Scientist: The target is a TNase-like domain-containing protein from Oxalobacteraceae: MRILLAAFLLIAPLAAHAHKVISVADGDSMTVQVGRNRLKLRLAGIDAPEIKQAFGRQARRSLRQLCSGQDAQYDAIAIDRFGRTVATVRCNGIDAGRTQVERGMAWVSARNDGTLKALETMARNSRRGLWSAQHPVAPWQFRRRTSQDATCHTGPRGGRYQWLNGRKAYGC

The starting nanobody, numbered sequentially along its chain, is: QLQLVESGGGLVQAGGSMRLSCAASGSISGYIMGWHRQAPGKQRELVAAIQGDVMYYDDSVKGRFTISRDNTKNTVYLQMNSLKVEDTAVYYCARFGTVYTNYYYWGQGTQVTVSS

The two are predicted to dock like this:
Amino acid sequence: MRILLAAFLLIAPLAAHAHKVISVADGDSMTVQVGRNRLKLRLAGIDAPEIKQAFGRQARRSLRQLCSGQDAQYDAIAIDRFGRTVATVRCNGIDAGRTQVERGMAWVSARNDGTLKALETMARNSRRGLWSAQHPVAPWQFRRRTSQDATCHTGPRGGRYQWLNGRKAYGC
Amino acid sequence: QLQLVESGGGLVQAGGSMRLSCAASGSISGYIMGWHRQAPGKQRELVAAIQGDVMYYDDSVKGRFTISRDNTKNTVYLQMNSLKVEDTAVYYCARFGTVYTNYYYWGQGTQVTVSS
């Protein structure tokens, strides 16, 4: 007498959808495929060095090694002013934001998050990644300097200039 | 499966001191170990953490609390000095999850009550 075996379809929880990571723009940003659309994700609670900043390419490489071509799961928190989805993200089950902080590839911006702050302190005191620099510059400080460099200023005599390589360049 | 057992909690007057211990059933070497607390009606919060010889303290306890460990005994300690009524909570020992796992190992908790 043969027993009919019912096939058990293992259904993953509805909240645990995986999305292919298509690209990694920098140390805290990536693009994932969601159906027919592409969604720009920003890792919640952290701020990685900008690409042109010291350690920016290292931070991107770290995130690429973790996420590029992998399946990602994300939990959306907000949409920022640039249209990116601010989220916690797991690439192949690995917490991407936490990994970037532990490796010294990002600063913690969520100052009320005790866990992320502890991880940052441990990375800093172990001189990992960006913390190996003698005078680490925060990405928000770097962005302010870069914005000022790109900004066309008006001098005291009405001349229009921008900062290039530490010198005024007129003609903007 | 790792087990964490806290001891040393109880009742203490404000200004007093208390030492909590957390015995682990397995190695704690290389892991982040921490103490969290949860007061009634509040979320559990990290109080202190240690990895190797590197420590973290929440601002509310910095200068008053000291975390330490003994790897040969697989034990983590929390020395609490200058205790305040607002330190009243259940204190939990934890071994942090890693980037590869989503879960922490938690102790059962020990009550600390600071009376005025």
């Amino acid at each position: 007498m043969r027993i009919l075996l019912a096939a058990f379809l293992l259904i993953a929880p509805l909240a645990a959808h995986a999305h292919k990571v298509i690209s990694v723009a920098d140390g805290d940003s990536m693009t994932v495929q969601v159906g027919r659309n592409r969604l720009k994700l920003r890792l919640a609670g952290i701020d990685a060095p900008e690409i042109k900043q010291a350690f920016g390419r290292q931070a991107r490489r770290s995130l690429r090694q973790l996420c590029s071509g992998q399946d990602a799961q994300y939990d959306a928190i907000a949409i920022d002013r640039f249209g990116r989805t601010v989220a916690t993200v797991r690439c192949n089950g690995i917490d991407a934001g936490r990994t970037q902080v532990e490796r010294g590839m990002a600063w913690v911006s969520a100052r009320n998050d005790g866990t992320l702050k502890a991880l940052e302190t441990m990375a800093r005191n172990s001189r990992r990644g960006l913390w190996s620099a003698q005078h680490p510059v925060a990405p928000w400080q770097f962005r302010r300097r870069t914005s000022q460099d790109a900004t066309c200023h008006t001098g005291p005599r009405g001349g229009r200039y921008q900062w290039l390589n530490g010198r005024k360049a007129y003609g903007c | 499966q790792l087990q964490l057992v806290e001891s040393g909690g109880g009742l203490v007057q404000a200004g007093g001191s208390m030492r909590l211990s957390c015995a682990a059933s397995g190695s704690i070497s290389g892991y982040i170990m921490g103490w969290h607390r949860q007061a009634p009606g509040k979320q559990r919060e990290l109080v202190a953490a240690i990895q190797g010889d590197v420590m973290y303290y929440d601002d509310s306890v910095k200068g008053r609390f000291t975390i330490s460990r003994d790897n040969t005994k697989n034990t983590v300690y929390l020395q609490m000095n200058s205790l305040k009524v607002e330190d009243t909570a259940v204190y939990y020992c934890a071994r942090f999850g890693t980037v590869y796992t989503n879960y922490y190992y938690w102790g059962q908790g020990t009550q600390v009550t600071v009376s005025s």

Colleague: Every structure and effect on binding here is computed, not measured.

Scientist: Describe the change in predicted affinity from the binder mutations I32→Y/T98→W/Y100→F.

Colleague: Predicted affinity falls sharply. In the starting design, I32 in CDR1 rests on target M122, while in CDR3, T98 grazes target R98 and Y100 lies against target I94. The candidate has no reliable bound structure. The larger rings at 32 and 98 may not fit, but no single mutation can be blamed.

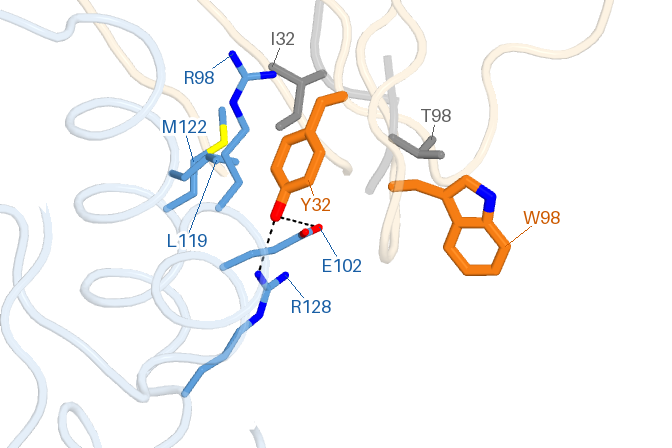
I32→Y/T98→W near target R98, L119 and M122, with old side chains gray, new ones orange and target residues blue. Throughout, dashed lines are the polar contacts of just the one model drawn; a bond that most other predictions lack is treated as absent in the text.

Scientist: What's I32→L/V54→S/N102→P likely to do to binding?

Colleague: Likely very little, so the starting sequence remains the working design. Binder L32 reaches target L119 as well as M122, and S54 in CDR2 keeps valine's contacts with target M122 and N125. Proline at 102 in CDR3 gives up a hydrogen bond to target R90. Gains and losses may cancel.

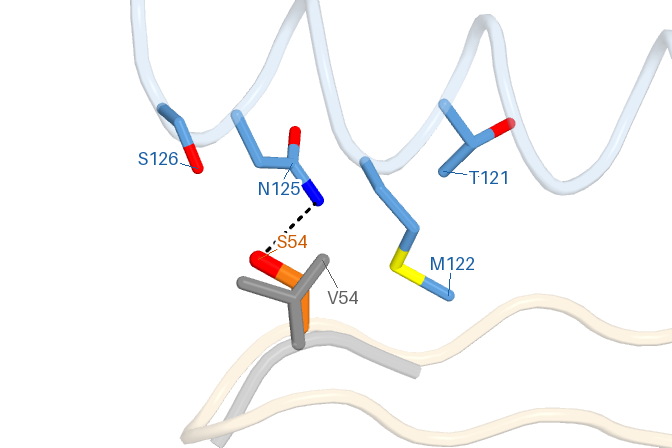
V54→S beside target M122 and N125.

Scientist: Before I put V99→L on the order sheet, tell me: does it hurt binding?

Colleague: Yes, predicted binding suffers. V99 in CDR3 nestles against target I94, R98 and T99, and its backbone hydrogen-bonds to that of target D95. Leucine touches target T99 and E102, without that bond. Both side chains are hydrophobic, so leucine's extra length may be what unsettles the loop.

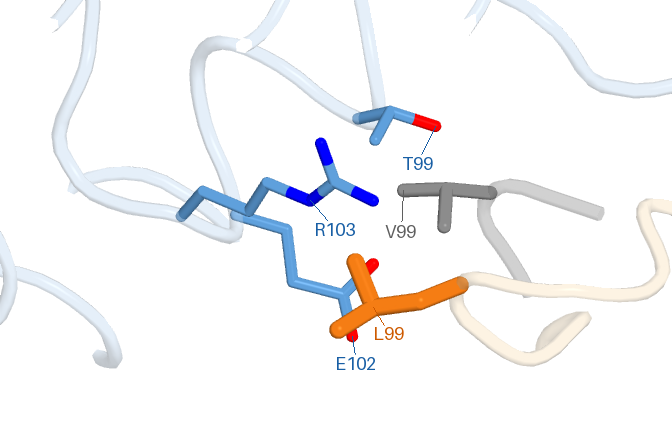
V99→L near target T99, E102 and R103, with the old binder laid onto the new pose.

Scientist: Does Y104→D help or hurt?

Colleague: It's predicted to help, and it enters the working design. The CDR3 tyrosine only brushes target R98 and T115, whereas aspartate forms a salt bridge with that arginine. Pairing opposite charges apparently outweighs the loss of packing between binder Y100 and target I94.

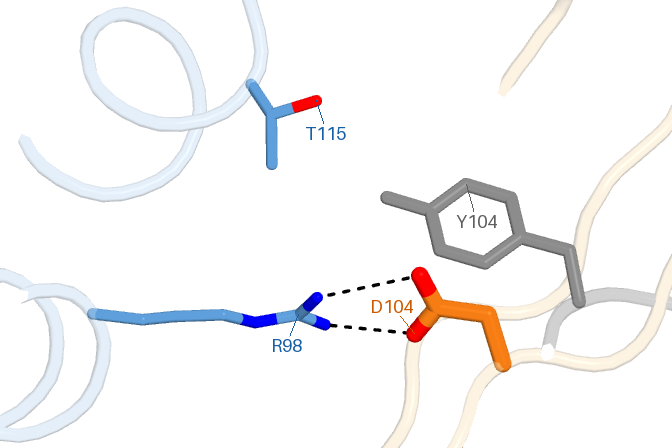
Y104→D with target R98 and T115.

Scientist: How does predicted affinity change with I32→V/V99→K/D104→Y?

Colleague: Predicted affinity falls. Binder V32 still meets target M122, and K99 lies against target I94, with a backbone hydrogen bond to target D95. Restoring tyrosine at 104 trades the salt bridge for a hydrogen bond to target T115. The binder also shifts, and its V54 loses target N125. Given the previous candidate, the missing salt bridge probably contributes.

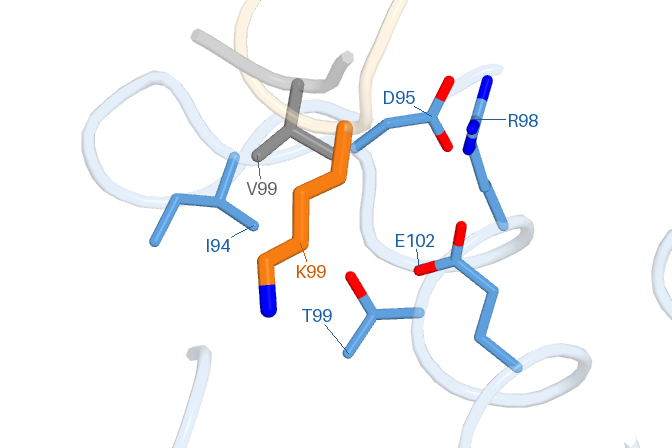
V99→K near target I94, D95 and R98, with the old binder laid onto the new pose.

Scientist: What's I50→W likely to do to binding?

Colleague: It's expected to diminish it greatly. I50 in CDR2 makes only glancing contact with target M122, and with tryptophan no convincing complex emerges. That small contact doesn't explain the loss, though the bulky ring might distort the binder's own loop.

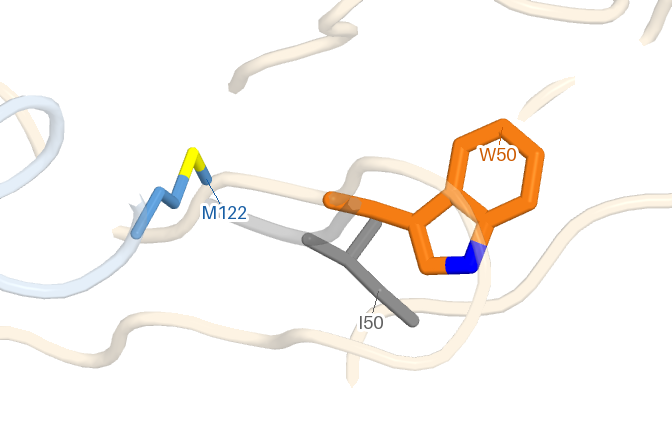
I50→W near target M122.

Scientist: Before I order Q51→T/Y56→E/G97→W, does it hurt binding?

Colleague: Yes, predicted binding suffers badly. In CDR2, Q51 leans on target M122 and Y56 covers K117, A118 and T121 on the same target helix. G97 in CDR3 skims target R98. The candidate can't be placed with confidence. Glutamate may poorly replace the ring's broad surface, and tryptophan may crowd a spot that held no side chain.

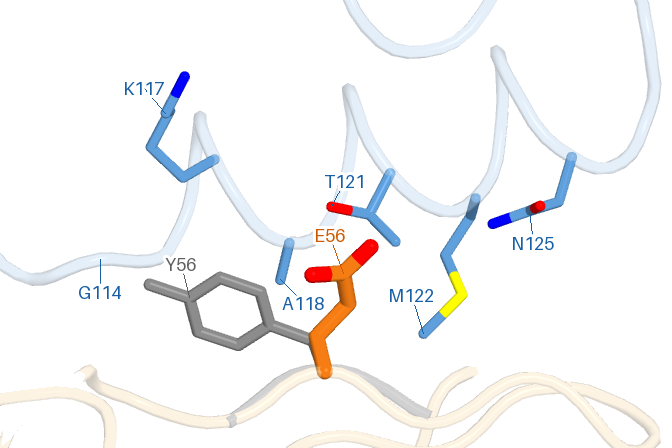
Y56→E near target K117, A118 and T121, with the candidate laid onto the earlier design's pose.

Scientist: Does Q51→K/F96→Q/G97→D help or hurt?

Colleague: It hurts severely in the prediction, leaving no trustworthy pose. In the working design, Q51 meets target M122 and F96 in CDR3 sits against target T115. Aspartate at 97 might seem a partner for nearby target R98, but a charge beside the methionine, a lost aromatic ring or lost glycine flexibility could each be costly.

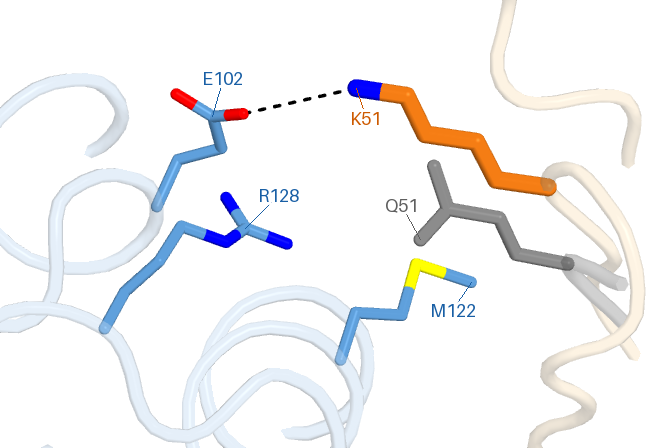
Q51→K with target E102, M122 and R128.

Scientist: Describe the change in predicted affinity from Q51→Y/Y56→L/V99→L.

Colleague: Predicted affinity drops steeply, and the bound arrangement is too uncertain to read new contacts. The mutations alter two CDR2 contacts with the target helix spanning K117 to M122, and leucine may cover it less well than tyrosine at 56. V99→L was also unfavorable alone, but the shares can't be separated.

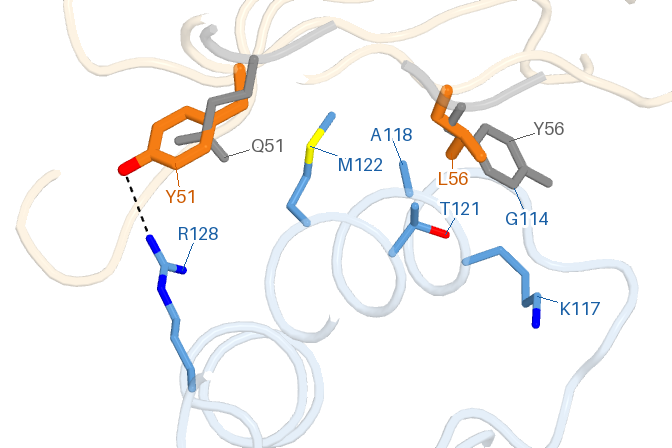
Y56→L/Q51→Y near target K117, A118, T121 and M122.

Scientist: What's N102→P alone likely to do?

Colleague: It's predicted to enhance binding, and it's carried forward. By now binder N102 has no hydrogen bond to target R90, only faint contact with it and target G93, I94 and D95. Proline merely grazes target G93, so contacts don't explain the gain. It may stiffen CDR3, and unlike in the earlier proline candidate, there's no bond to sacrifice.

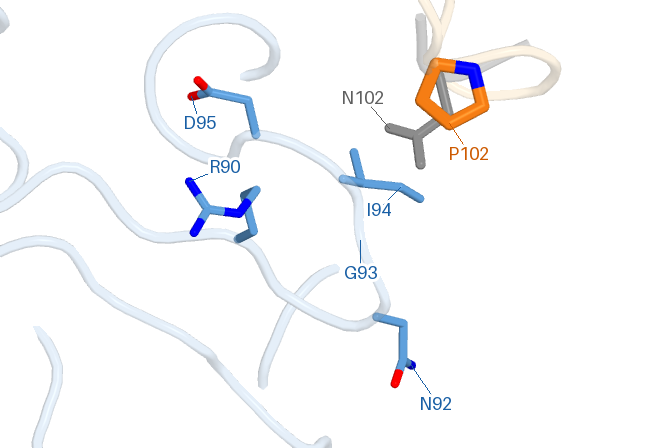
N102→P near target R90, G93, I94 and D95.

Scientist: Before M55→Q/Y56→H/V99→H goes on the order sheet, does it hurt binding?

Colleague: No, it's predicted to be essentially neutral, so the working design stays. Binder 55 hardly touches target T121 either way. H56 keeps tyrosine's helix contacts and adds a hydrogen bond to target T121, suggesting another ring can serve. H99 swaps packing against target T99 for a hydrogen bond to target R103, and binder L46 picks up target A118. These additions bring no clear net benefit.

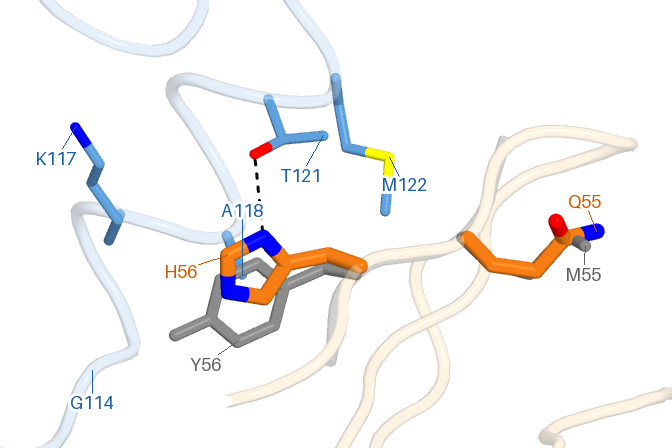
Y56→H/M55→Q beside target K117, A118 and T121.

Scientist: Does A49→R/F96→Y/V99→F help or hurt?

Colleague: It hurts modelled binding a great deal, with no dependable pose. In the working design, A49 in CDR2 sits just within reach of target A118 and M122, F96 presses on target T115 and L119, and V99 meets target T99. All three replacements are larger, and two bring polar groups toward hydrophobic residues, so crowding or poor burial is plausible.

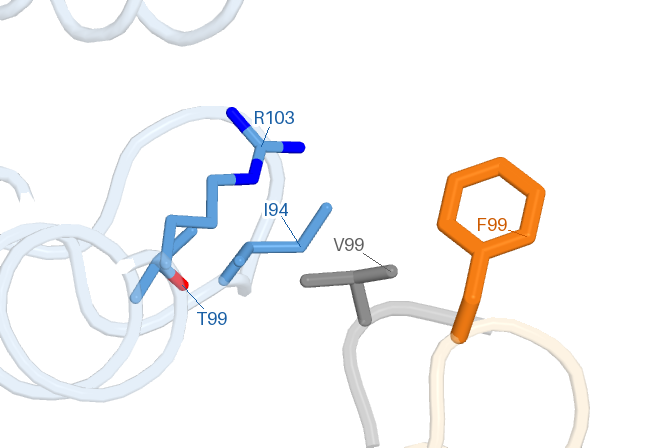
V99→F near target I94, T99 and R103, with the candidate laid onto the earlier design's pose.

Scientist: What happens to predicted affinity with I32→L/V54→Q/Y103→K?

Colleague: Predicted affinity rises, and all three join the working design. Binder Q54 keeps contact with target M122 and hydrogen-bonds to its backbone and to target N125 and S126, which valine's side chain cannot do. Binder L32 spans target L119 and M122, while 103 in CDR3 has no lasting contact before or after. Elsewhere, framework H36 gains hydrogen bonds to target D113 and T115, and binder P102 settles against target G93. Since leucine made the same contacts in a neutral candidate, glutamine is an appealing explanation, but nothing isolates it.

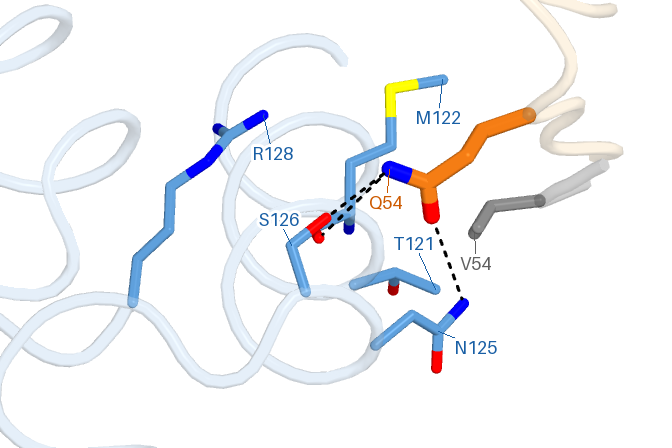
V54→Q with target M122, N125 and S126.

Scientist: What's Q51→W likely to do to binding?

Colleague: Likely nothing, by the prediction, and it isn't kept. Tryptophan extends this position's contact from target M122 to target E102 and L119 too. There appears to be room for a large ring, but covering more surface needn't improve the fit.

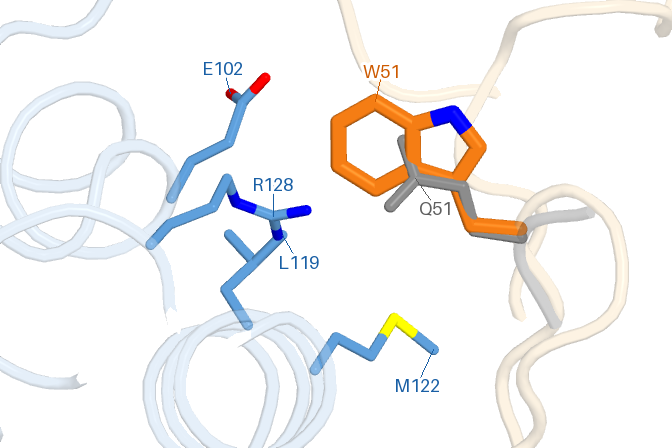
Q51→W near target E102, L119 and M122.

Scientist: Before I order M55→L, tell me: does it hurt binding?

Colleague: No, it's computed to be essentially neutral, and methionine stays. Either side chain only skims target M122, so this CDR2 position probably contributes little.

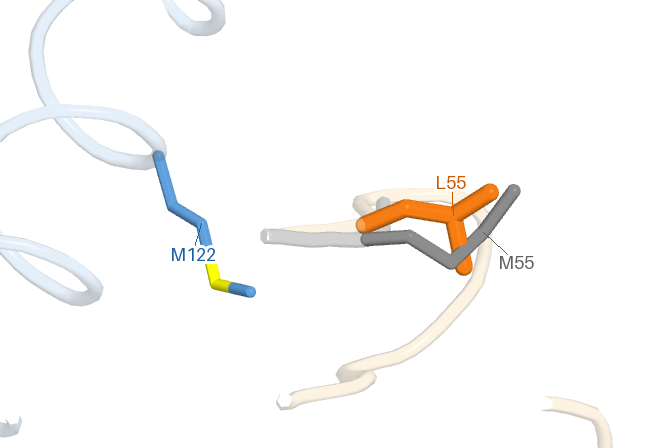
M55→L near target M122.

Scientist: Which design comes out best overall?

Colleague: The one carrying I32→L/V54→Q/N102→P/Y103→K/Y104→D. It has a confidently modelled interface and is predicted to bind far better than the start: QLQLVESGGGLVQAGGSMRLSCAASGSISGYLMGWHRQAPGKQRELVAAIQGDQMYYDDSVKGRFTISRDNTKNTVYLQMNSLKVEDTAVYYCARFGTVYTPKDYWGQGTQVTVSS

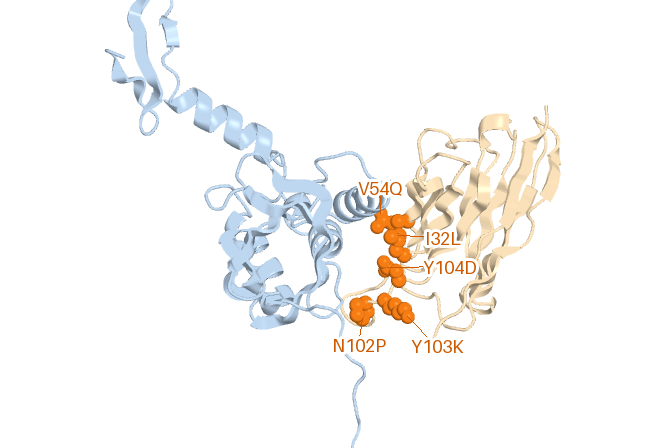
The final complex, with the target pale blue, the binder pale orange and side chains that differ from the start as orange spheres.

Scientist: What does this target want from a binder?

Colleague: The predictions favor covering the target helix around M122. That means an aliphatic side chain such as leucine at binder 32, a ring at 56, and packing from 51, where glutamine and tryptophan both serve. At 54 they favor glutamine, at least alongside its companion mutations, bonding to target N125 and S126. Framework H36 and the backbone of L46 add hydrogen bonds to target D113.

In CDR3, they favor aspartate at 104, which ends up bridging target R90 and R98, and proline at 102, against target G93 and I94. Each is supported by a single mutation. They also favor keeping binder F96 against target R98 and T115, and a compact valine at 99.

They argue against leucine at 99, tryptophan at 50 and giving up the charge at 104. Combinations that enlarge 49 or 97, put large rings at 32 and 98, replace F96 or remove the ring at 56 also fare badly, though the individual culprits remain uncertain.